# Substitutions in a minibinder against a Pentatominae E3 ubiquitin-protein ligase

The target was an E3 ubiquitin-protein ligase from Pentatominae, possibly a single domain of it.

Target sequence: MSQIVLKCRQCRKQLLDSTISPILSGHNSVLDAKSIIYPYCDNDCEDIINSLYLEETSFPEWILSSVDEAGWKKGKVKCPKCSARVGSFDFVSGRKCKCNENVLPPLHLIKSKVDFQLIETLD

Starting binder sequence: SEELRREIRRLIEESEEVLKEVARRADTPTLRRLARRVREAAEEFEGGRVENLEEARNMLNAMLSYAEKALRELKEAARRGLPAEAVFPN

Co-folded model of the target and the binder:
Amino acid sequence: MSQIVLKCRQCRKQLLDSTISPILSGHNSVLDAKSIIYPYCDNDCEDIINSLYLEETSFPEWILSSVDEAGWKKGKVKCPKCSARVGSFDFVSGRKCKCNENVLPPLHLIKSKVDFQLIETLD
Amino acid sequence: SEELRREIRRLIEESEEVLKEVARRADTPTLRRLARRVREAAEEFEGGRVENLEEARNMLNAMLSYAEKALRELKEAARRGLPAEAVFPN
């Protein structure tokens, strides 16, 4: 059983735990560790390759607080420890993936702003 | 449009109903802020002060989705004999 933890690249603060907050592609599919580490997209949707998405149903508390402060409209996602920009959210624009198949999930993290840690459960 | 206004009214009613059920099960600063935000959106809509109805619909739909997830998780926790703090520790 695999668990992915995302940390702020700047200060190493833990941002997300995939077992609590599933990490999504821009096509709303849950990504596993292999897909995050070795991304591939048949549709040439570069946004999917470079971004990691969340939907509102899985926001951790620190993200929800920022969303509440922005009135559930749009804003930047900043590390709760060091304030480095790690992503953004937008509930109101209804943006779609470049392939036009899906409305993007409302919040994304930028892959280059986070570090991945794979944690495997011992049996 | 009148169809969009009916949708917004429905989203407000559903959100407030769901959050009332949530409040009977858990009382956290996060859940109180969400309920306040929904009430504020309702007051703006009822007062005719919403400038962009599409954006209001989109944000209300997101808040309802979160509230429905919270209620489902609280009901599941209760069914398993877990306290509300297992779902919302803060």

All structures and effects on binding described here were computational predictions, not measurements.

## 1. Binder positions 58 and 62

The first design changed asparagine 58 to phenylalanine and alanine 62 to leucine, both in helix 3. Asn58 had hydrogen-bonded to the backbone of target Val92, and Ala62 had rested against target Trp72 and Phe91. The result was a predicted loss, so the starting binder remained the working design. No reliable complex emerged; phenylalanine cannot form that hydrogen bond, and leucine may have been too bulky.

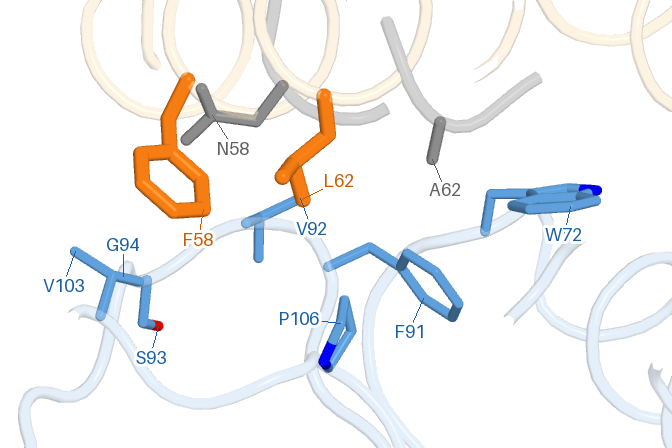
Phe58 and Leu62 with target Trp72, Phe91 and Val92, showing old side chains in gray, new ones in orange and target residues in blue. Here and below, any dashes link polar atoms that lie close in one sampled model; a bond that most other predictions lack is treated as absent in the text.

## 2. Binder positions 34, 37, 59 and 63

Leucine 34 was changed to asparagine, arginine 37 to lysine, methionine 59 to alanine and methionine 63 to leucine. Arg37 had hydrogen-bonded to the backbone of target Asp68, while the other three touched target Trp72. A large predicted loss ruled out this design. Its placement was uncertain, plausibly because less nonpolar surface covered the tryptophan.

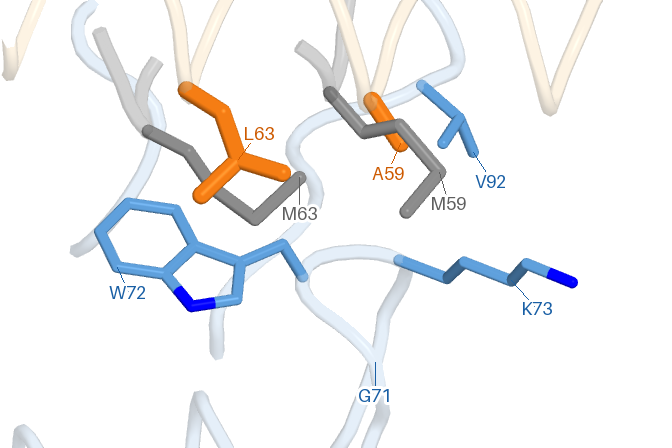
Ala59 and Leu63 with target Trp72 and Lys73.

## 3. Binder positions 55, 62, 63 and 66

This design changed glutamate 55 to leucine, alanine 62 to glycine, methionine 63 to isoleucine and tyrosine 66 to aspartate. Glu55 had touched target Val92, and the others target Trp72. Binding was predicted to be much weaker, and the design was dropped. No dependable arrangement was found. Glycine can destabilize helices, and aspartate probably suited the tryptophan poorly.

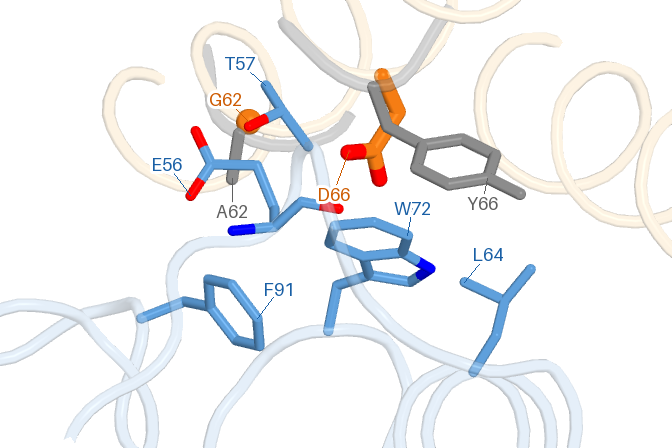
Asp66 and Gly62, overlaid on the earlier pose, with target Leu64, Trp72 and Phe91.

## 4. Binder positions 55 and 58

Glutamate 55 to arginine and asparagine 58 to aspartate altered two contacts with target Val92. The pair was predicted to impair binding severely and was discarded. The binder's position was unresolved. Aspartate cannot donate a hydrogen bond as asparagine can, which may have contributed.

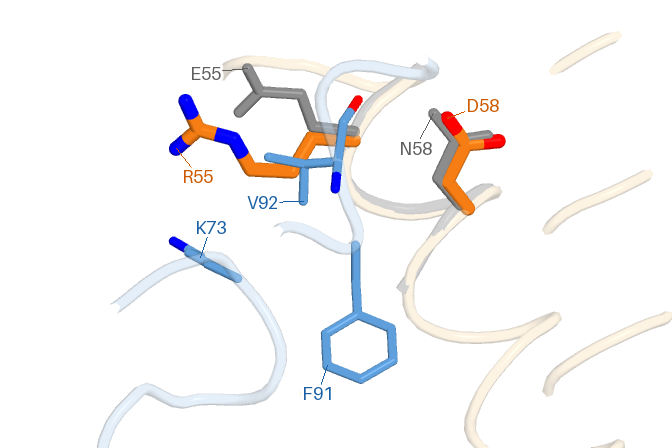
Arg55 and Asp58, overlaid on the earlier pose, with target Lys73 and Val92.

## 5. Binder positions 27, 30, 52 and 66

The substitutions were aspartate 27 to asparagine, threonine 30 to tyrosine, asparagine 52 to aspartate and tyrosine 66 to glutamine. Loop residues 27 and 52 had no lasting target contacts. Thr30 had touched target Glu61 and Leu64, and Tyr66 target Leu64 and Trp72.

Predicted binding was essentially unchanged, and the working design stood. The binder shifted, bringing Tyr30 against target Glu56 and Thr57. Its Arg33 lost a salt bridge to target Asp68, but Arg36 gained one and Arg37 paired with target Glu56, perhaps balancing the losses.

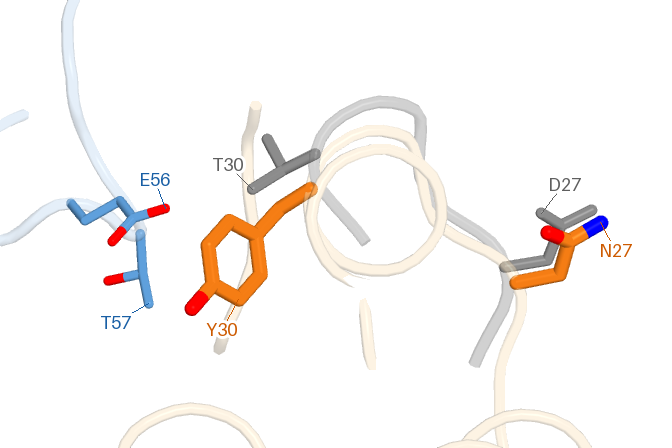
Tyr30 and Asn27 with target Glu56 and Thr57, the old binder overlaid on the new pose.

## 6. Binder positions 30 and 37

In helix 2, threonine 30 was changed to lysine and arginine 37 to tyrosine. Thr30 had hydrogen-bonded to target Glu61; Arg37 had bonded to the backbone of target Asp68 and touched target Gly71. A large predicted gain made this the working design.

Lys30 formed a salt bridge with target Glu61, hydrogen-bonded to target Ser65 and lay along target Leu64. Tyr37 kept the arginine's contacts and also reached target Trp72. A positive charge likely suited the acidic target helix, and a ring the tryptophan, although neither substitution was tested alone.

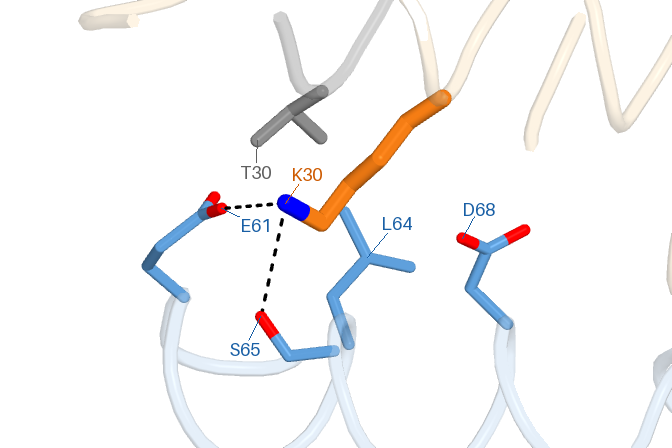
Lys30 with target Glu61, Leu64, Ser65 and Asp68.

## 7. Binder positions 33 and 65

Arginine 33 to lysine and serine 65 to aspartate replaced a salt bridge partner of target Asp68 and a hydrogen bond partner of target Glu56, respectively. This design was predicted to bind far more weakly and was set aside. Lys33 still touched target Asp68 but without the salt bridge, and Asp65 sat close to target Glu56, where like charges probably repelled.

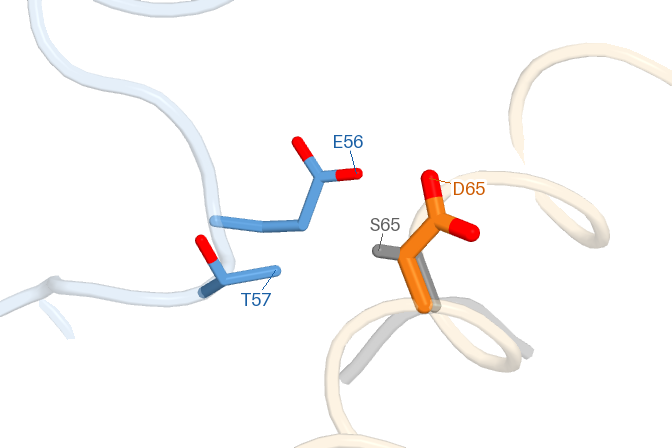
Asp65 with target Glu56 and Thr57.

## 8. Binder positions 55 and 59

Glutamate 55, beside target Val92, was changed to isoleucine, and methionine 59, against target Trp72 and Lys73, to asparagine. The predicted loss was large, and neither was kept. The complex could not be modelled reliably; short, polar asparagine may have been a poor replacement for methionine's flexible, nonpolar chain.

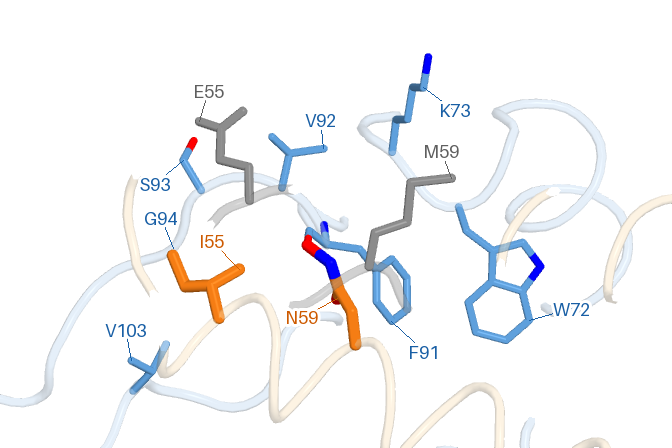
Asn59 and Ile55 with target Trp72, Lys73 and Val92.

## 9. Binder positions 55 and 62

Glutamate 55 to valine and alanine 62 to valine put branched side chains where the originals had met target Val92, Trp72 and Phe91. They were predicted to impair binding and were not retained. Val55 touched target Phe91 and Val103, and Val62 added target Glu56 and Phe59. However, the binder moved, costing Tyr37 its hydrogen bond and Lys30 some of its packing, which probably outweighed the additions.

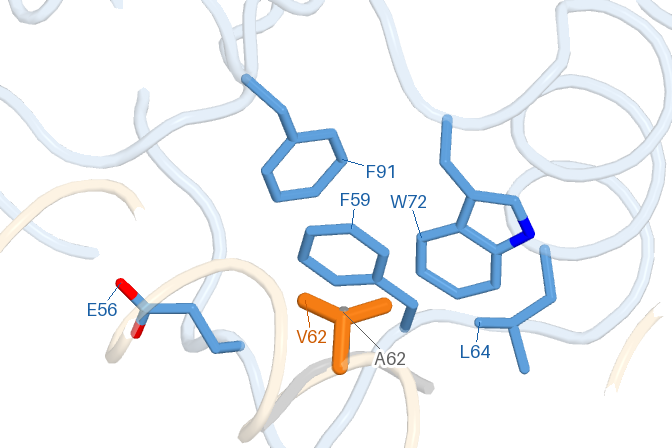
Val62 with target Phe59, Trp72 and Phe91, the old binder overlaid on the new pose.

## 10. Binder positions 33 and 55

Arginine 33, paired with target Asp68, was changed to glutamine, and glutamate 55, next to target Val92, to leucine. A large predicted loss left the working design in place. No clear binding mode emerged, but neutral glutamine could not have preserved the salt bridge.

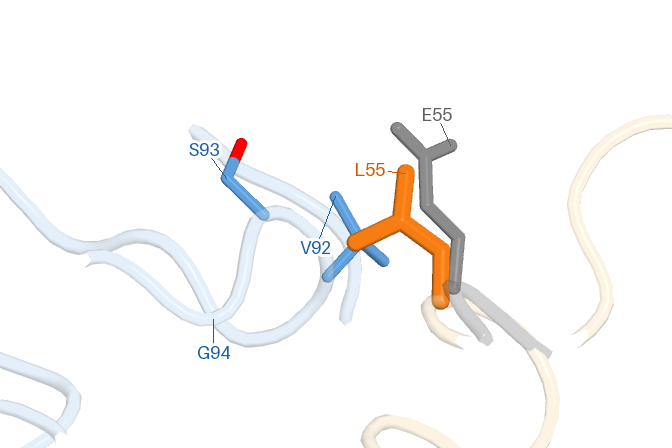
Leu55, overlaid on the earlier pose, with target Val92 and Ser93.

## 11. Binder positions 62 and 69

Alanine 62 to valine was combined with lysine 69 to arginine. Ala62 had faced target Trp72 and Phe91, and Lys69 target Thr57. Predicted binding fell sharply, and both were abandoned. The placement was uncertain; valine may have crowded the aromatic rings, though arginine's share was unknown.

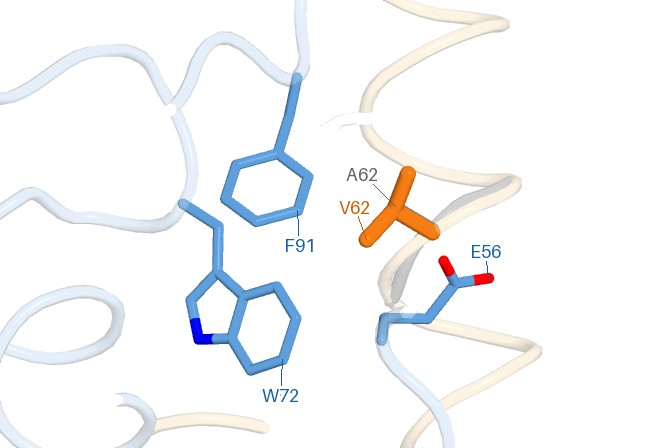
Val62 with target Trp72 and Phe91.

## 12. Binder positions 59, 63, 65 and 66

This design changed methionine 59 to tyrosine, methionine 63 to leucine, serine 65 to glutamate and tyrosine 66 to glutamine. Ser65 had hydrogen-bonded to target Glu56, and the rest had touched target Trp72. It was predicted to bind more weakly and was not adopted.

Tyr59 gained a hydrogen bond to the backbone of target Gly71, but Gln66 no longer reached target Leu64, and Lys30 lost its salt bridge. Glu65 approached target Glu56, again suggesting charge repulsion.

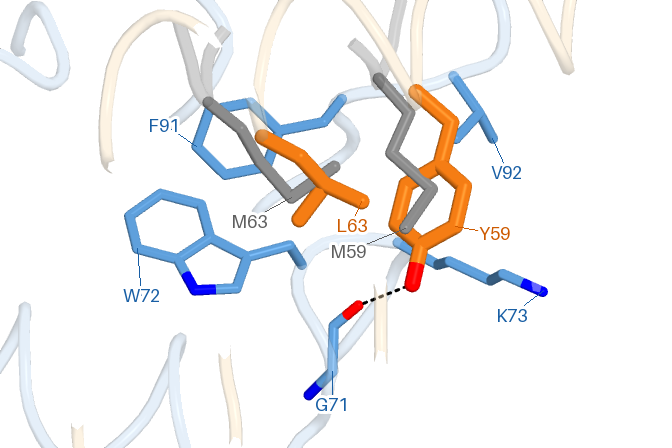
Tyr59 and Leu63 with target Gly71, Trp72 and Lys73.

## 13. Binder positions 9 and 17

Arginine 9 to glutamate and glutamate 17 to arginine swapped charges in helix 1, where neither residue had persistently touched the target. The swap was predicted to improve binding and entered the working design. The new residues also lacked lasting target contacts, so the interface did not explain the gain.

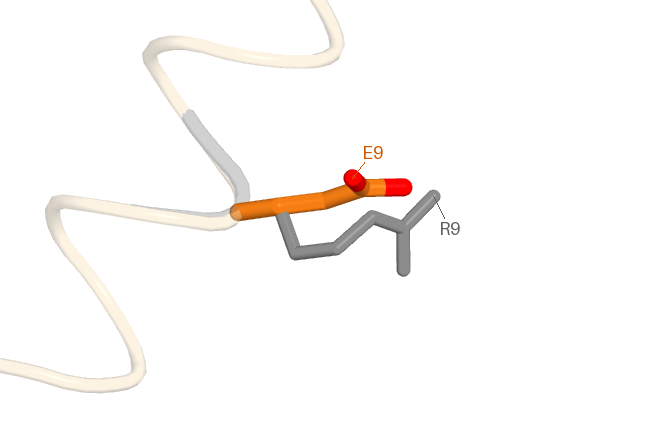
Glu9, with no target residue near enough to draw.

## 14. Binder positions 34, 59, 66 and 69

Leucine 34 was changed to glutamate, methionine 59 to tyrosine, tyrosine 66 to phenylalanine and lysine 69 to methionine. The first three had bordered target Trp72, and Lys69 target Thr57. The design was rejected after a large predicted loss. Its docking was unresolved; a charge beside the tryptophan was one possible cause.

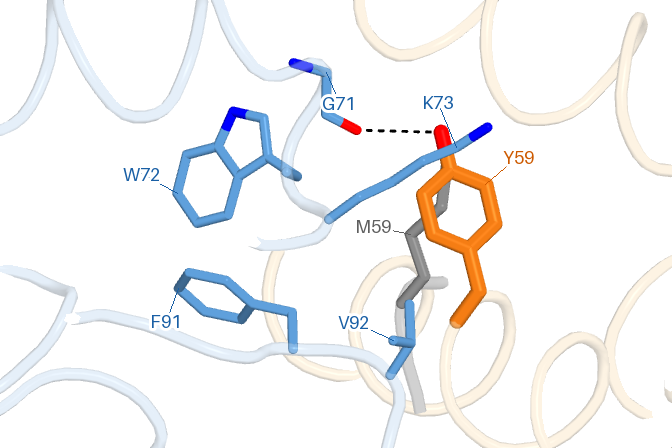
Tyr59 with target Trp72, Lys73 and Val92.

## 15. Binder positions 54 and 62

Glutamate 54, which had only grazed target Val92, was changed to aspartate, and alanine 62, against target Trp72 and Phe91, to leucine. The pair was predicted to impair binding greatly and was dropped. No trustworthy complex resulted. Since position 54 was peripheral, crowding by leucine seemed the likelier cause.

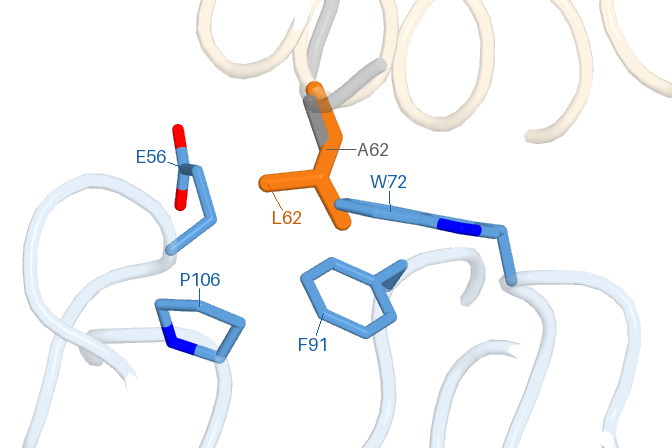
Leu62, overlaid on the earlier pose, with target Trp72 and Phe91.

## 16. Binder positions 34, 54, 62 and 69

Glutamate 54 to aspartate and alanine 62 to leucine were joined by leucine 34 to glutamate and lysine 69 to glutamate. Leu34 had touched target Trp72, and Lys69 target Thr57. Much weaker predicted binding left the working design unchanged. The binder had no well-defined position, and added negative charge may have suited this acidic surface poorly.

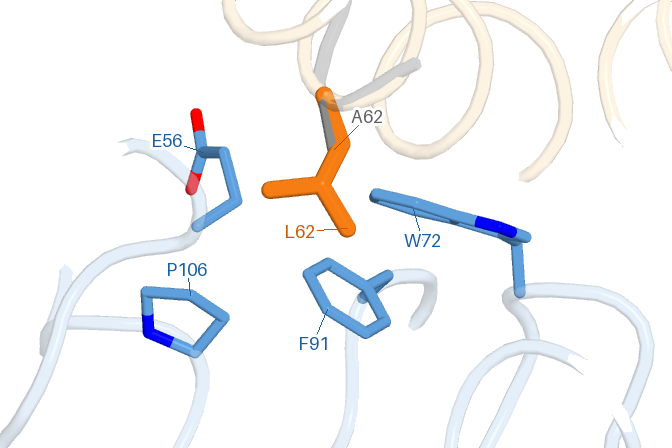
Leu62, overlaid on the earlier pose, with target Glu56, Trp72 and Phe91.

## 17. Binder positions 61, 68, 82 and 88

Asparagine 61 to arginine and glutamate 68 to arginine in helix 3 accompanied the loop substitutions leucine 82 to isoleucine and phenylalanine 88 to glutamine. None of the originals had maintained target contact. A predicted gain carried all four into the working design.

The replacements made no lasting contacts either, but binder Lys30 now reached target Asp68, and binder Pro89 touched target Glu61. Extra positive charge may have helped indirectly.

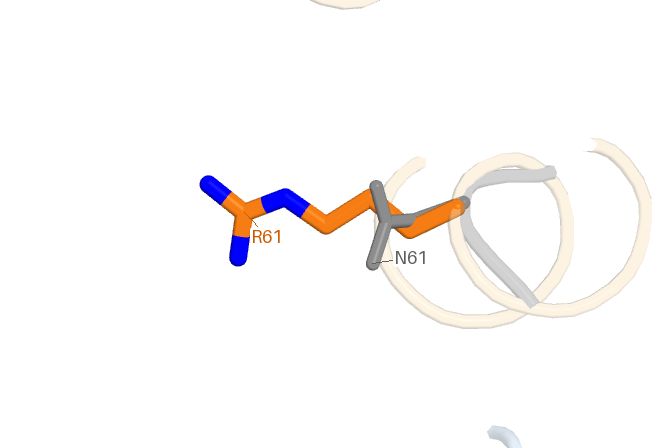
Arg61, with no target residue near enough to draw.

## 18. Binder positions 30 and 62

Lysine 30, paired with target Glu61, and alanine 62, against target Trp72 and Phe91, were each changed to tyrosine. The design was predicted to bind much more weakly and was discarded. No reliable arrangement emerged; Tyr30 could not form the salt bridge, and Tyr62 probably lacked room.

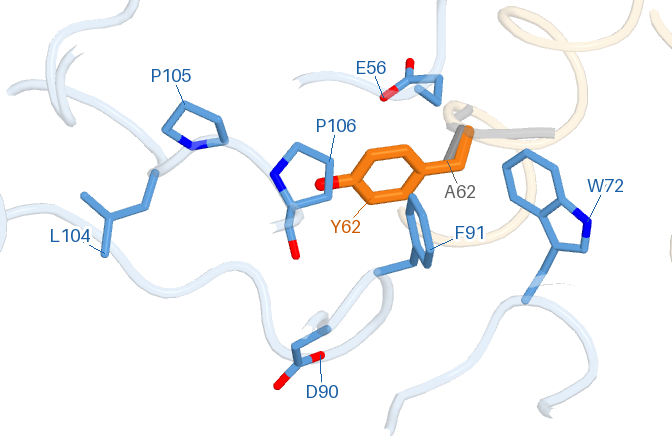
Tyr62, overlaid on the earlier pose, with target Trp72 and Phe91.

## What the predictions favored

Design 17, which retained the substitutions of designs 6 and 13, was the best overall. It had a confidently modelled interface and was predicted to bind far more tightly than the starting binder.

Final binder sequence: SEELRREIERLIEESERVLKEVARRADTPKLRRLARYVREAAEEFEGGRVENLEEARNMLRAMLSYARKALRELKEAARRGIPAEAVQPN

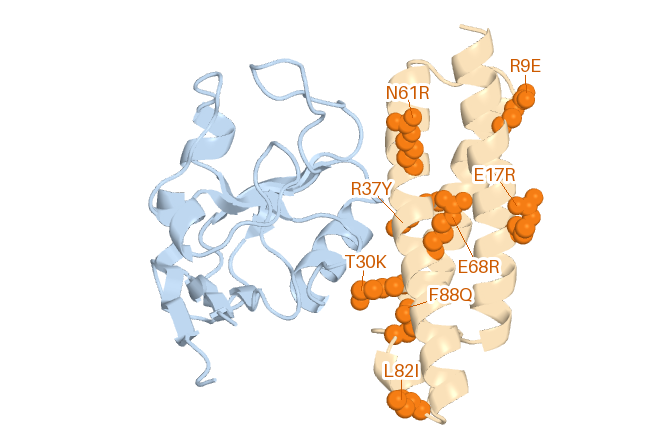
The final complex, with the target pale blue, the binder pale orange and side chains differing from the start as orange spheres.

The predictions favored a largely nonpolar cradle for target Trp72, formed by binder Leu34, Tyr37, Met59, Ala62, Met63 and Tyr66. Alanine appeared to fit position 62, since every design with a larger residue or glycine there lost predicted binding. Around this core, they favored positive side chains, binder Lys30 and Arg33, facing target Glu61 and Asp68. Neutral hydrogen-bonding residues suited binder positions 58 and 65: asparagine for the backbone of target Val92, and serine for target Glu56. No design replacing binder Glu55 or Lys69 improved on them.

Substitutions always came in groups, so these preferences remained inferences. They argued against bulk at binder position 62, short polar or charged replacements around target Trp72, removal of either salt bridge, and negative charge beside target Glu56.